Researcher: The target is a PTS EIIB type-4 domain-containing protein from Eubacteriales.

Target sequence: MSIIHVRIDDRLVHGQVAMIWTNVLSATRIMVVDDEASKSDIKKMSLKLATPNGVSLSVLTIEAASKRIHEGVYEGQRVLLVIKSPENLLRLIKYGVDITEANLGNLTAKDGLHHFSNTIIMNDEQVNVCKQLRKLDVKLTMQVLPTDDASEVII

Starting minibinder: DEEEEEEEEEDEDEDEFFTEYNFNGNEIDFDMLLKFLAKVEKYYKESEKGEDYSDEEIELIIELKEEVKKKIAAFEEEEEEEEEEEDQ

In silico complex, binder last:
């Protein structure tokens, strides 16, 4: 479909993510899928300020994102999908969105005991959700920059 | 339940917000920044009343207010430079 990359980042759209990844991917749209952000004018303004010039921004609930993806609203665009957690990605997939690969960009759980990299630290609940994603044939990678080699998360 | 409830606004809320504030364009311009400042200052005044905002939300409001002011100042600095060049 129009989604060219899926990034899990607990900061959503932040500095270098917005600039480096959108540039290398030639993304035309960042789609932030987050129920809380979609209802917050404060968060929407912050996300817009973090979005590079020349790139459109959508901030959608999980349900609304599913509907727009199924309806093909962004057909012909290059969409970078950003979601804050593995839990929310699983919810999006349960709405019927076909996602087969996701990059763990940043997760730093405060109570995390599972260190996969300097930027990927998960608690038991997050690890369990990632196992569920793998059972649904979602390939999980860790790649900090687009120019880096991607590592697959083995759970 | 689908017929009447689908006429409700749930499916259009993201686009309506960005259309209202002209966010659907690819660029942030001076007029948009002035609208952001007005809205964030309203939220800031509400947060000083100590109602309905978490500490995290208040911190975001303060950071957003400062970032918007910084971008506005950058636009004003560009205008000053253009006026000086025209006078020469």
């Amino acid at each position: 479909m129009s989604i060219i990359h899926v990034r899990i980042d607990d900061r959503l759209v932040h500095g270098q993510v917005a600039m480096i990844w959108t540039n290398v991917l030639s993304a035309t749209r960042i789609m932030v899928v987050d129920d809380e952000a979609s209802k917050s004018d404060i968060k929407k303004m912050s996300l817009k300020l973090a979005t590079p010039n020349g790139v459109s921004l959508s901030v959608l609930t999980i349900e609304a994102a599913s509907k727009r993806i199924h309806e093909g609203v962004y057909e012909g665009q290059r969409v970078l999908l950003v979601i804050k957690s593995p839990e929310n990605l699983l919810r999006l997939i349960k709405y019927g969105v076909d996602i087969t690969e996701a990059n763990l960009g940043n997760l730093t759980a405060k109570d995390g005991l599972h260190h996969f990299s300097n930027t990927i630290i998960m608690n038991d609940e997050q690890v369990n959700v990632c196992k569920q994603l793998r059972k649904l044939d979602v390939k999980l990678t860790m790649q900090v920059l687009p120019t880096d080699d991607a590592s697959e998360v083995i759970i | 339940d689908e017929e009447e409830e689908e006429e409700e606004e749930e499916d259009e809320d993201e686009d309506e917000f960005f259309t209202e504030y002209n966010f659907n364009g690819n660029e942030i311009d001076f007029d948009m920044l002035l609208k952001f400042l007005a809205k964030v200052e309203k939220y800031y005044k509400e947060s000083e009343k100590g109602e309905d905002y978490s500490d995290e939300e208040i911190e975001l409001i303060i950071e957003l207010k400062e970032e918007v002011k910084k971008k506005i100042a950058a636009f004003e600095e560009e205008e000053e430079e253009e006026e000086e060049e025209e006078d020469q």

Modeller: Every structure and binding outcome here is predicted, not measured.

Researcher: The first step is D15S+L33F. Binder Asp15 forms a salt bridge with target Arg68, and binder Leu33 grazes target Leu49. Is the variant predicted to outperform the starting sequence?

Modeller: No, it underperforms, so the start remains the parent sequence. No reliable pose emerges. Losing the charge pair may matter, but so may the bulkier ring at 33.

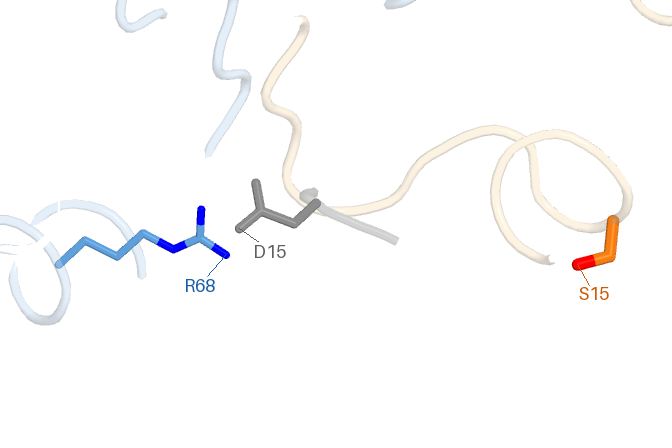
D15S overlaid on the parent's pose, with the old side chain gray, the new one orange and target Arg68 blue. Each close-up shows one of several predicted models, with close polar atoms joined by dashes; a bond that most other predictions lack is treated as absent in the text.

Researcher: In Y43M+L60Q, binder Tyr43 starts out against target Asp41, Ile42 and Met45, hydrogen-bonding to the aspartate. Binder Leu60 meets target Ile42 and Lys43. Does the modelled association weaken or strengthen?

Modeller: Neither, and the parent stays. Met43 keeps the same neighbours without the hydrogen bond, Gln60 only brushes target Ile42, and the pose shifts. Flexible, nonpolar methionine may adequately replace the ring.

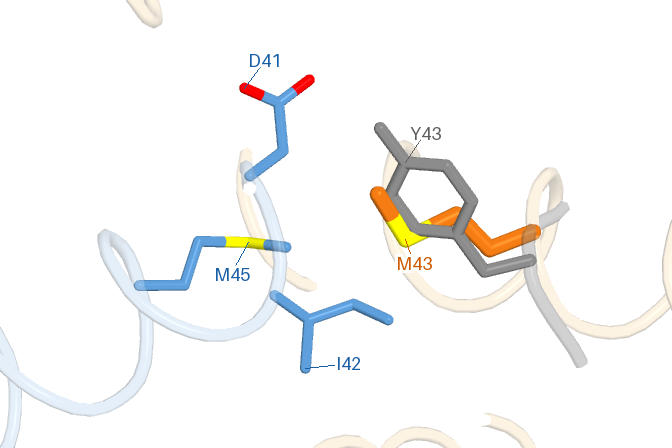
Y43M beside target Asp41, Ile42 and Met45.

Researcher: Binder Phe17 rests on target Asp41 and Lys44, while binder Lys39 touches target Met45 and pairs with Asp41's charge. Does F17K+K39I retain less predicted affinity?

Modeller: Yes, far less, and it is dropped. The binder cannot be placed confidently. Removing an aromatic contact or the salt bridge could each be responsible.

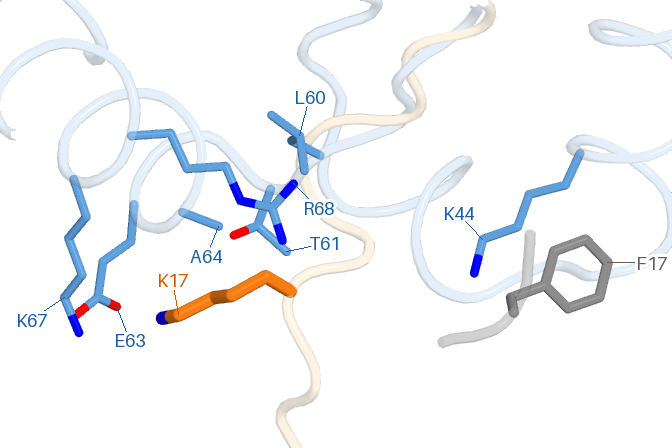
F17K on the parent's pose, near target residues including Lys44, Lys67 and Arg68.

Researcher: F17L+F18L changes that same Phe17 and binder Phe18, which lies on target strand residues Leu57 and Val59. Does it strengthen or weaken the computed complex?

Modeller: It weakens it greatly, leaving no dependable pose, and the parent stands. Leucine is still hydrophobic, so one or both positions probably need a ring's reach or flat shape.

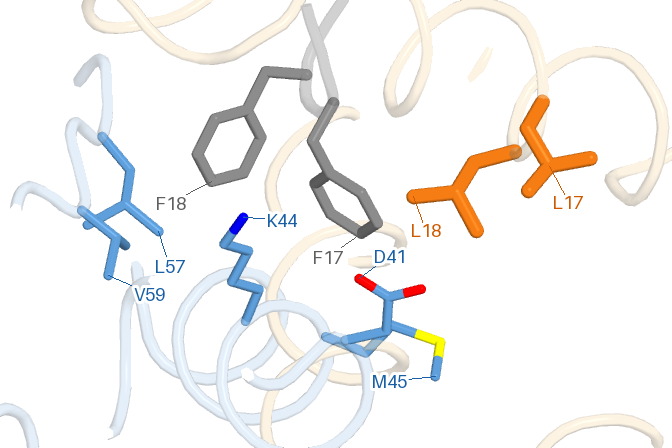
F17L+F18L on the parent's pose, with target Asp41, Lys44, Met45, Leu57 and Val59.

Researcher: Binder Glu57 has no lasting contact with the target. Is E57D expected to bind more strongly?

Modeller: No, it is equivalent and is not kept. Asp57 makes no consistent contact either, so shortening the side chain while keeping its charge seems to matter little.

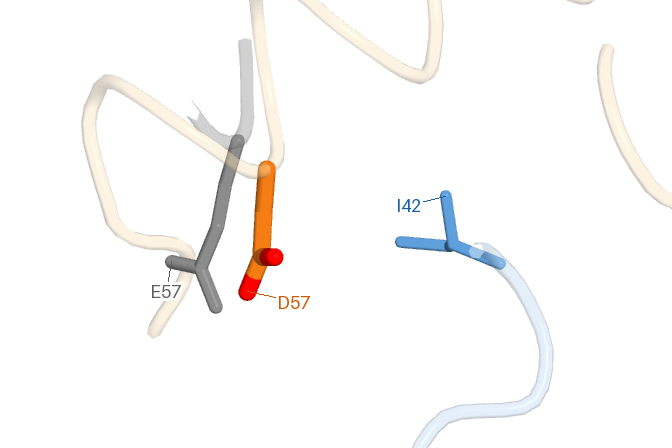
E57D near target Ile42.

Researcher: Binder Val40, in the third helix, also lacks a steady target contact. Does V40A outperform the parent sequence in predicted binding?

Modeller: No, it falls far short and is discarded. Its placement is uncertain, and direct contacts don't explain the loss. Valine may support the packing that positions binder Phe36 and Tyr43 on the same helix.

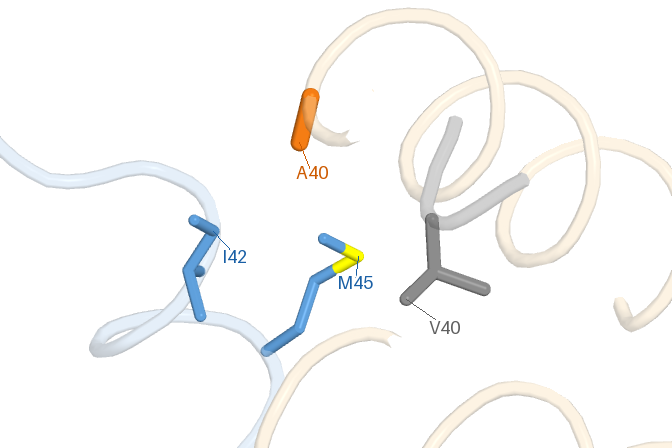
V40A on the parent's pose, with target Ile42 and Met45.

Researcher: Next is F23I+L64N. Binder loop residue Phe23 leans on target Lys48, and binder Leu64 covers target Ile42, Met45 and Ser46. Is the modelled association weaker or stronger?

Modeller: Stronger, and this becomes the parent sequence. Ile23 makes a backbone hydrogen bond to target Lys48. Asn64 hydrogen-bonds to the target's Ile42 backbone and sits against Met45, Ser46 and Leu49. Binder Val68 gains contact with target Leu49, while target Asp41 loses its salt bridge to binder Lys39 and its packing with Tyr43. A compact amide may suit that backbone, but neither mutation can take sole credit.

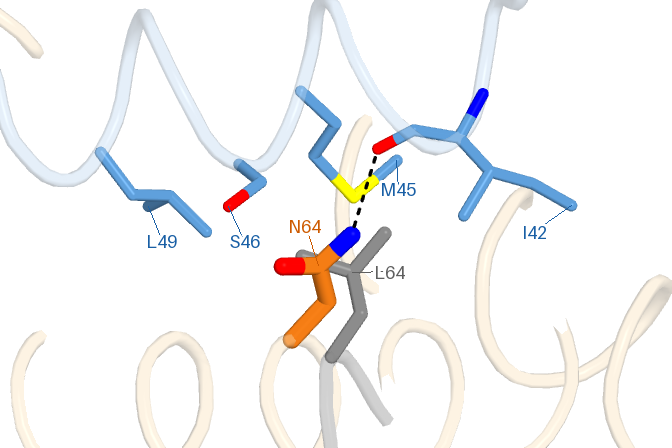
L64N among target Ile42, Met45, Ser46 and Leu49.

Researcher: Binder Phe36 lies across target Met45, Lys48 and Leu49. Does F36G retain less computed affinity?

Modeller: Yes, less, so Phe36 stays. Gly36 scarcely reaches target Met45, and the pose shifts, with binder Val40 now against that methionine. Glycine probably leaves a nonpolar patch uncovered and may loosen the helix.

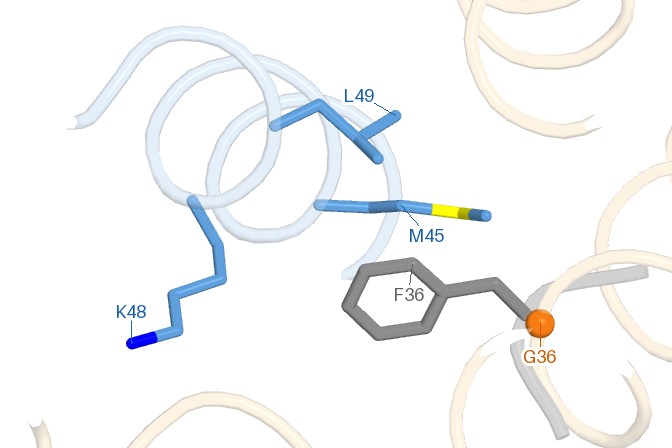
F36G opposite target Met45, Lys48 and Leu49.

Researcher: Binder Tyr43 now packs only against target Ile42. Does Y43W strengthen or weaken the predicted complex?

Modeller: It strengthens it and joins the parent sequence. Trp43 spans target Asp41, Ile42 and Met45. Methionine reached these residues too, so the gain plausibly comes from the broad, rigid indole burying more surface.

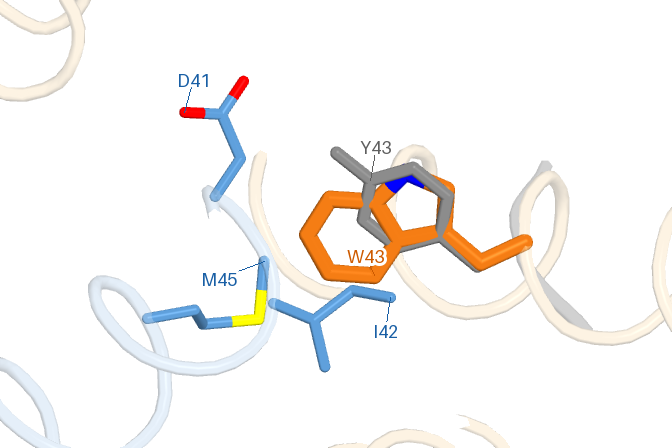
Y43W beside target Asp41, Ile42 and Met45.

Researcher: Binder Glu14 now forms a salt bridge with target Arg68, and binder Glu67 touches target Leu49. Is E14W+E67P a stronger binder in the predictions?

Modeller: No, much weaker, and it is set aside with no trustworthy pose. Proline may disrupt the binder's fourth helix, and tryptophan removes the charge pair. Their effects cannot be separated.

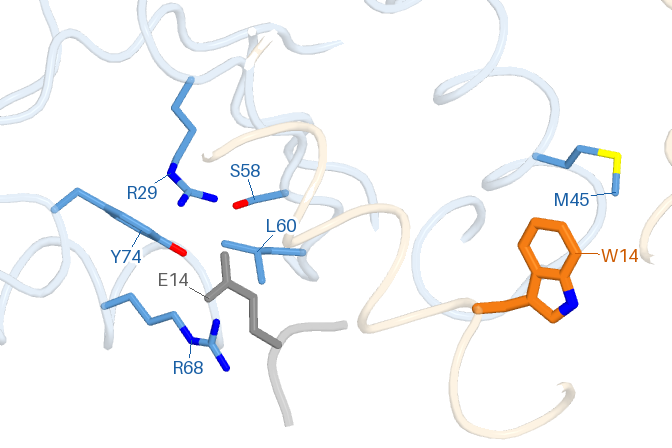
E14W on the parent's pose, near target residues including Ser58, Leu60 and Arg68.

Researcher: Binder Asp15 now just skims target Lys44, and binder Asp52 has no regular partner on the target. Is D15H+D52K expected to outperform the parent?

Modeller: No, it is on par, and the parent is unchanged. Neither new residue engages the target steadily, which may be why these loop positions tolerate altered charges here.

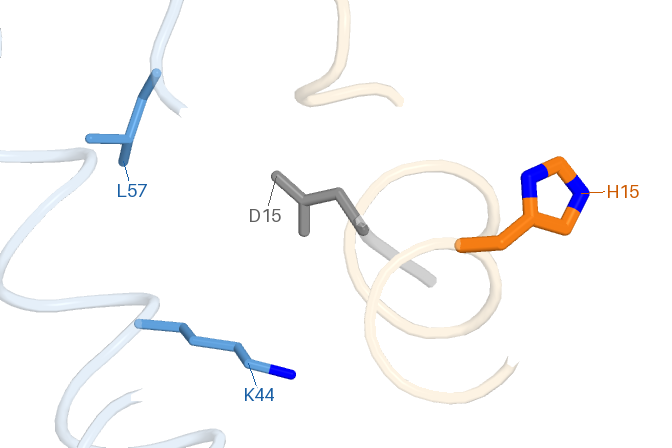
D15H near target Lys44 and Leu57.

Researcher: The next step is N22P+V40A. Binder Asn22 makes no persistent target contact, and binder Val40 now grazes target Met45. Does the computed association weaken or strengthen?

Modeller: It weakens sharply, and both mutations are dropped. Contacts at those positions hardly change, but the pose moves. Binder Asn26 loses target Val55, and binder Ile28 loses target Lys48 and Leu49. V40A was damaging alone, again suggesting a supporting role for valine, though proline may also distort the loop.

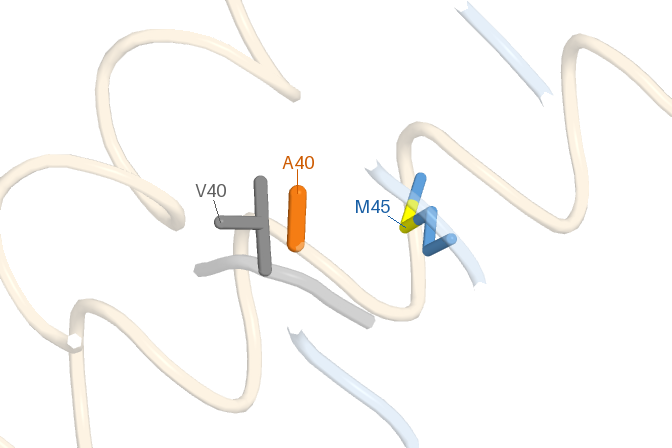
V40A beside target Met45.

Researcher: Binder Asn64 hydrogen-bonds to the target's Ile42 backbone and contacts Met45, Ser46 and Leu49. Does N64H retain less predicted affinity?

Modeller: Yes, less, so asparagine remains. His64 keeps those contacts and also hydrogen-bonds to target Ser46. However, the pose shifts, and although binder Phe18 gains target Asp41, binder Phe17, Ile23 and Asn26 lose their packing with target Lys44, Lys48 and Val55, respectively. Accommodating the ring may cost more elsewhere than it earns locally.

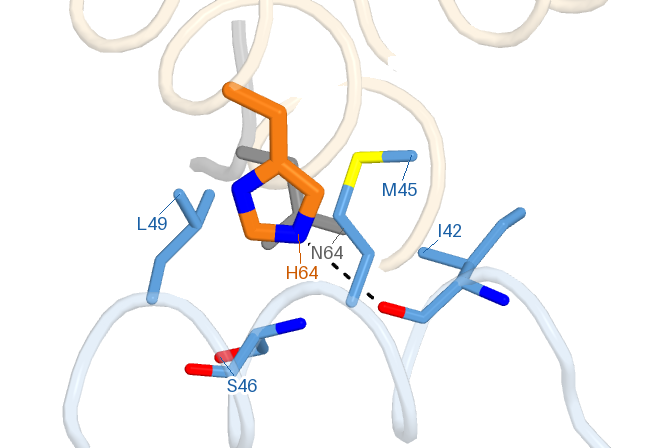
N64H among target Ile42, Met45, Ser46 and Leu49.

Researcher: Binder Ile61 sits against target Ile42. Does I61W strengthen or weaken the modelled complex?

Modeller: It weakens it and is rejected. Trp61 hardly touches target Ile42, and gains elsewhere, including binder Lys39's restored salt bridge to target Asp41, don't compensate. The indole probably fits poorly where the compact isoleucine sat.

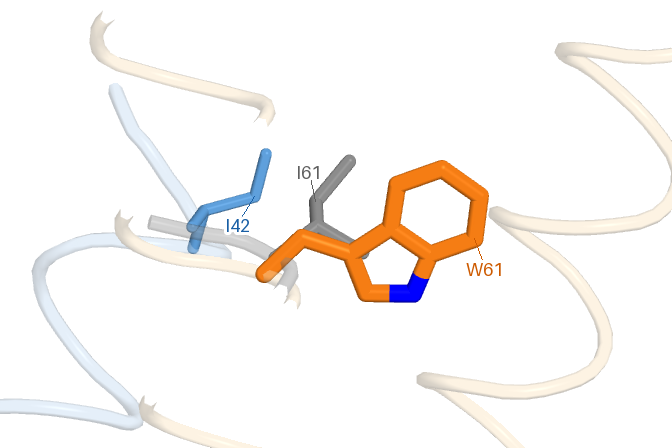
I61W next to target Ile42.

Researcher: Binder Phe18 contacts target Lys44, Leu57 and Val59, and binder Leu60 meets target Ile42 and Lys43. Is F18Y+L60F predicted to bind more strongly?

Modeller: No, far more weakly, so the parent is retained. No pose is convincing. A hydroxyl may be unwelcome on the nonpolar strand patch, or a ring at 60 may crowd the interface.

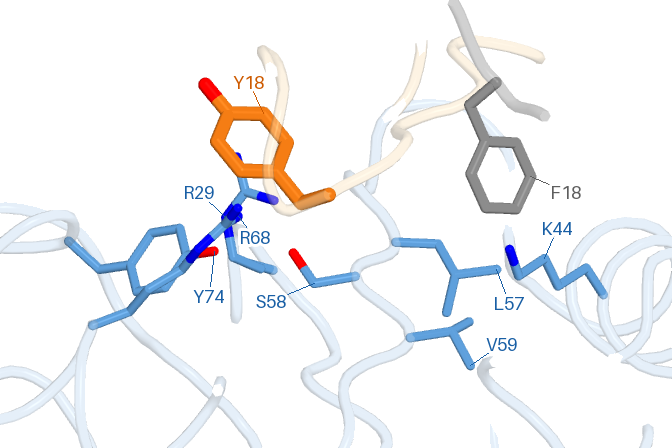
F18Y on the parent's pose, near target residues including Lys44, Leu57 and Val59.

Researcher: Which design is best overall?

Modeller: The one carrying F23I+Y43W+L64N. It has a confidently modelled interface and is predicted to bind far better than the start.

Final sequence: DEEEEEEEEEDEDEDEFFTEYNINGNEIDFDMLLKFLAKVEKWYKESEKGEDYSDEEIELIIENKEEVKKKIAAFEEEEEEEEEEEDQ

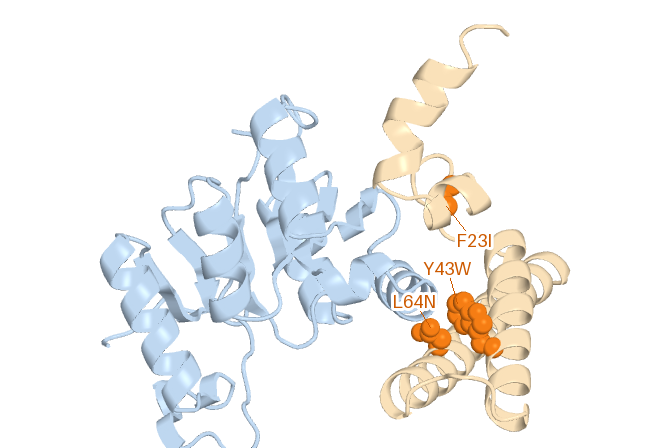
The whole final complex, with the target pale blue, the binder pale orange and side chains that differ from the start as orange spheres.

Researcher: What does this target want from a binder?

Modeller: The predictions favor nonpolar cover over the target helix bearing Ile42, Met45 and Leu49. On the binder, that means tryptophan at 43, phenylalanine at 36 and compact isoleucine at 61, with Leu60 and Val68 alongside. At 64 they prefer asparagine, bonded to the target backbone, over histidine, although its original gain came together with Ile23.

They also favor keeping the binder's Phe17 and Phe18 pair, which reaches target Lys44, Leu57 and Val59, and the binder loop from 23 to 28, which lies against target Lys48 and Asn53. Binder Val40 appears important despite hardly touching the target.

The changes to avoid in the binder are shrinking 36 or 40 and putting bulky rings at 61 or 64. Proline at 22 or 67 is suspect too, but appears only alongside other mutations. In these models, an added hydrogen bond or salt bridge does not make up for disturbed packing.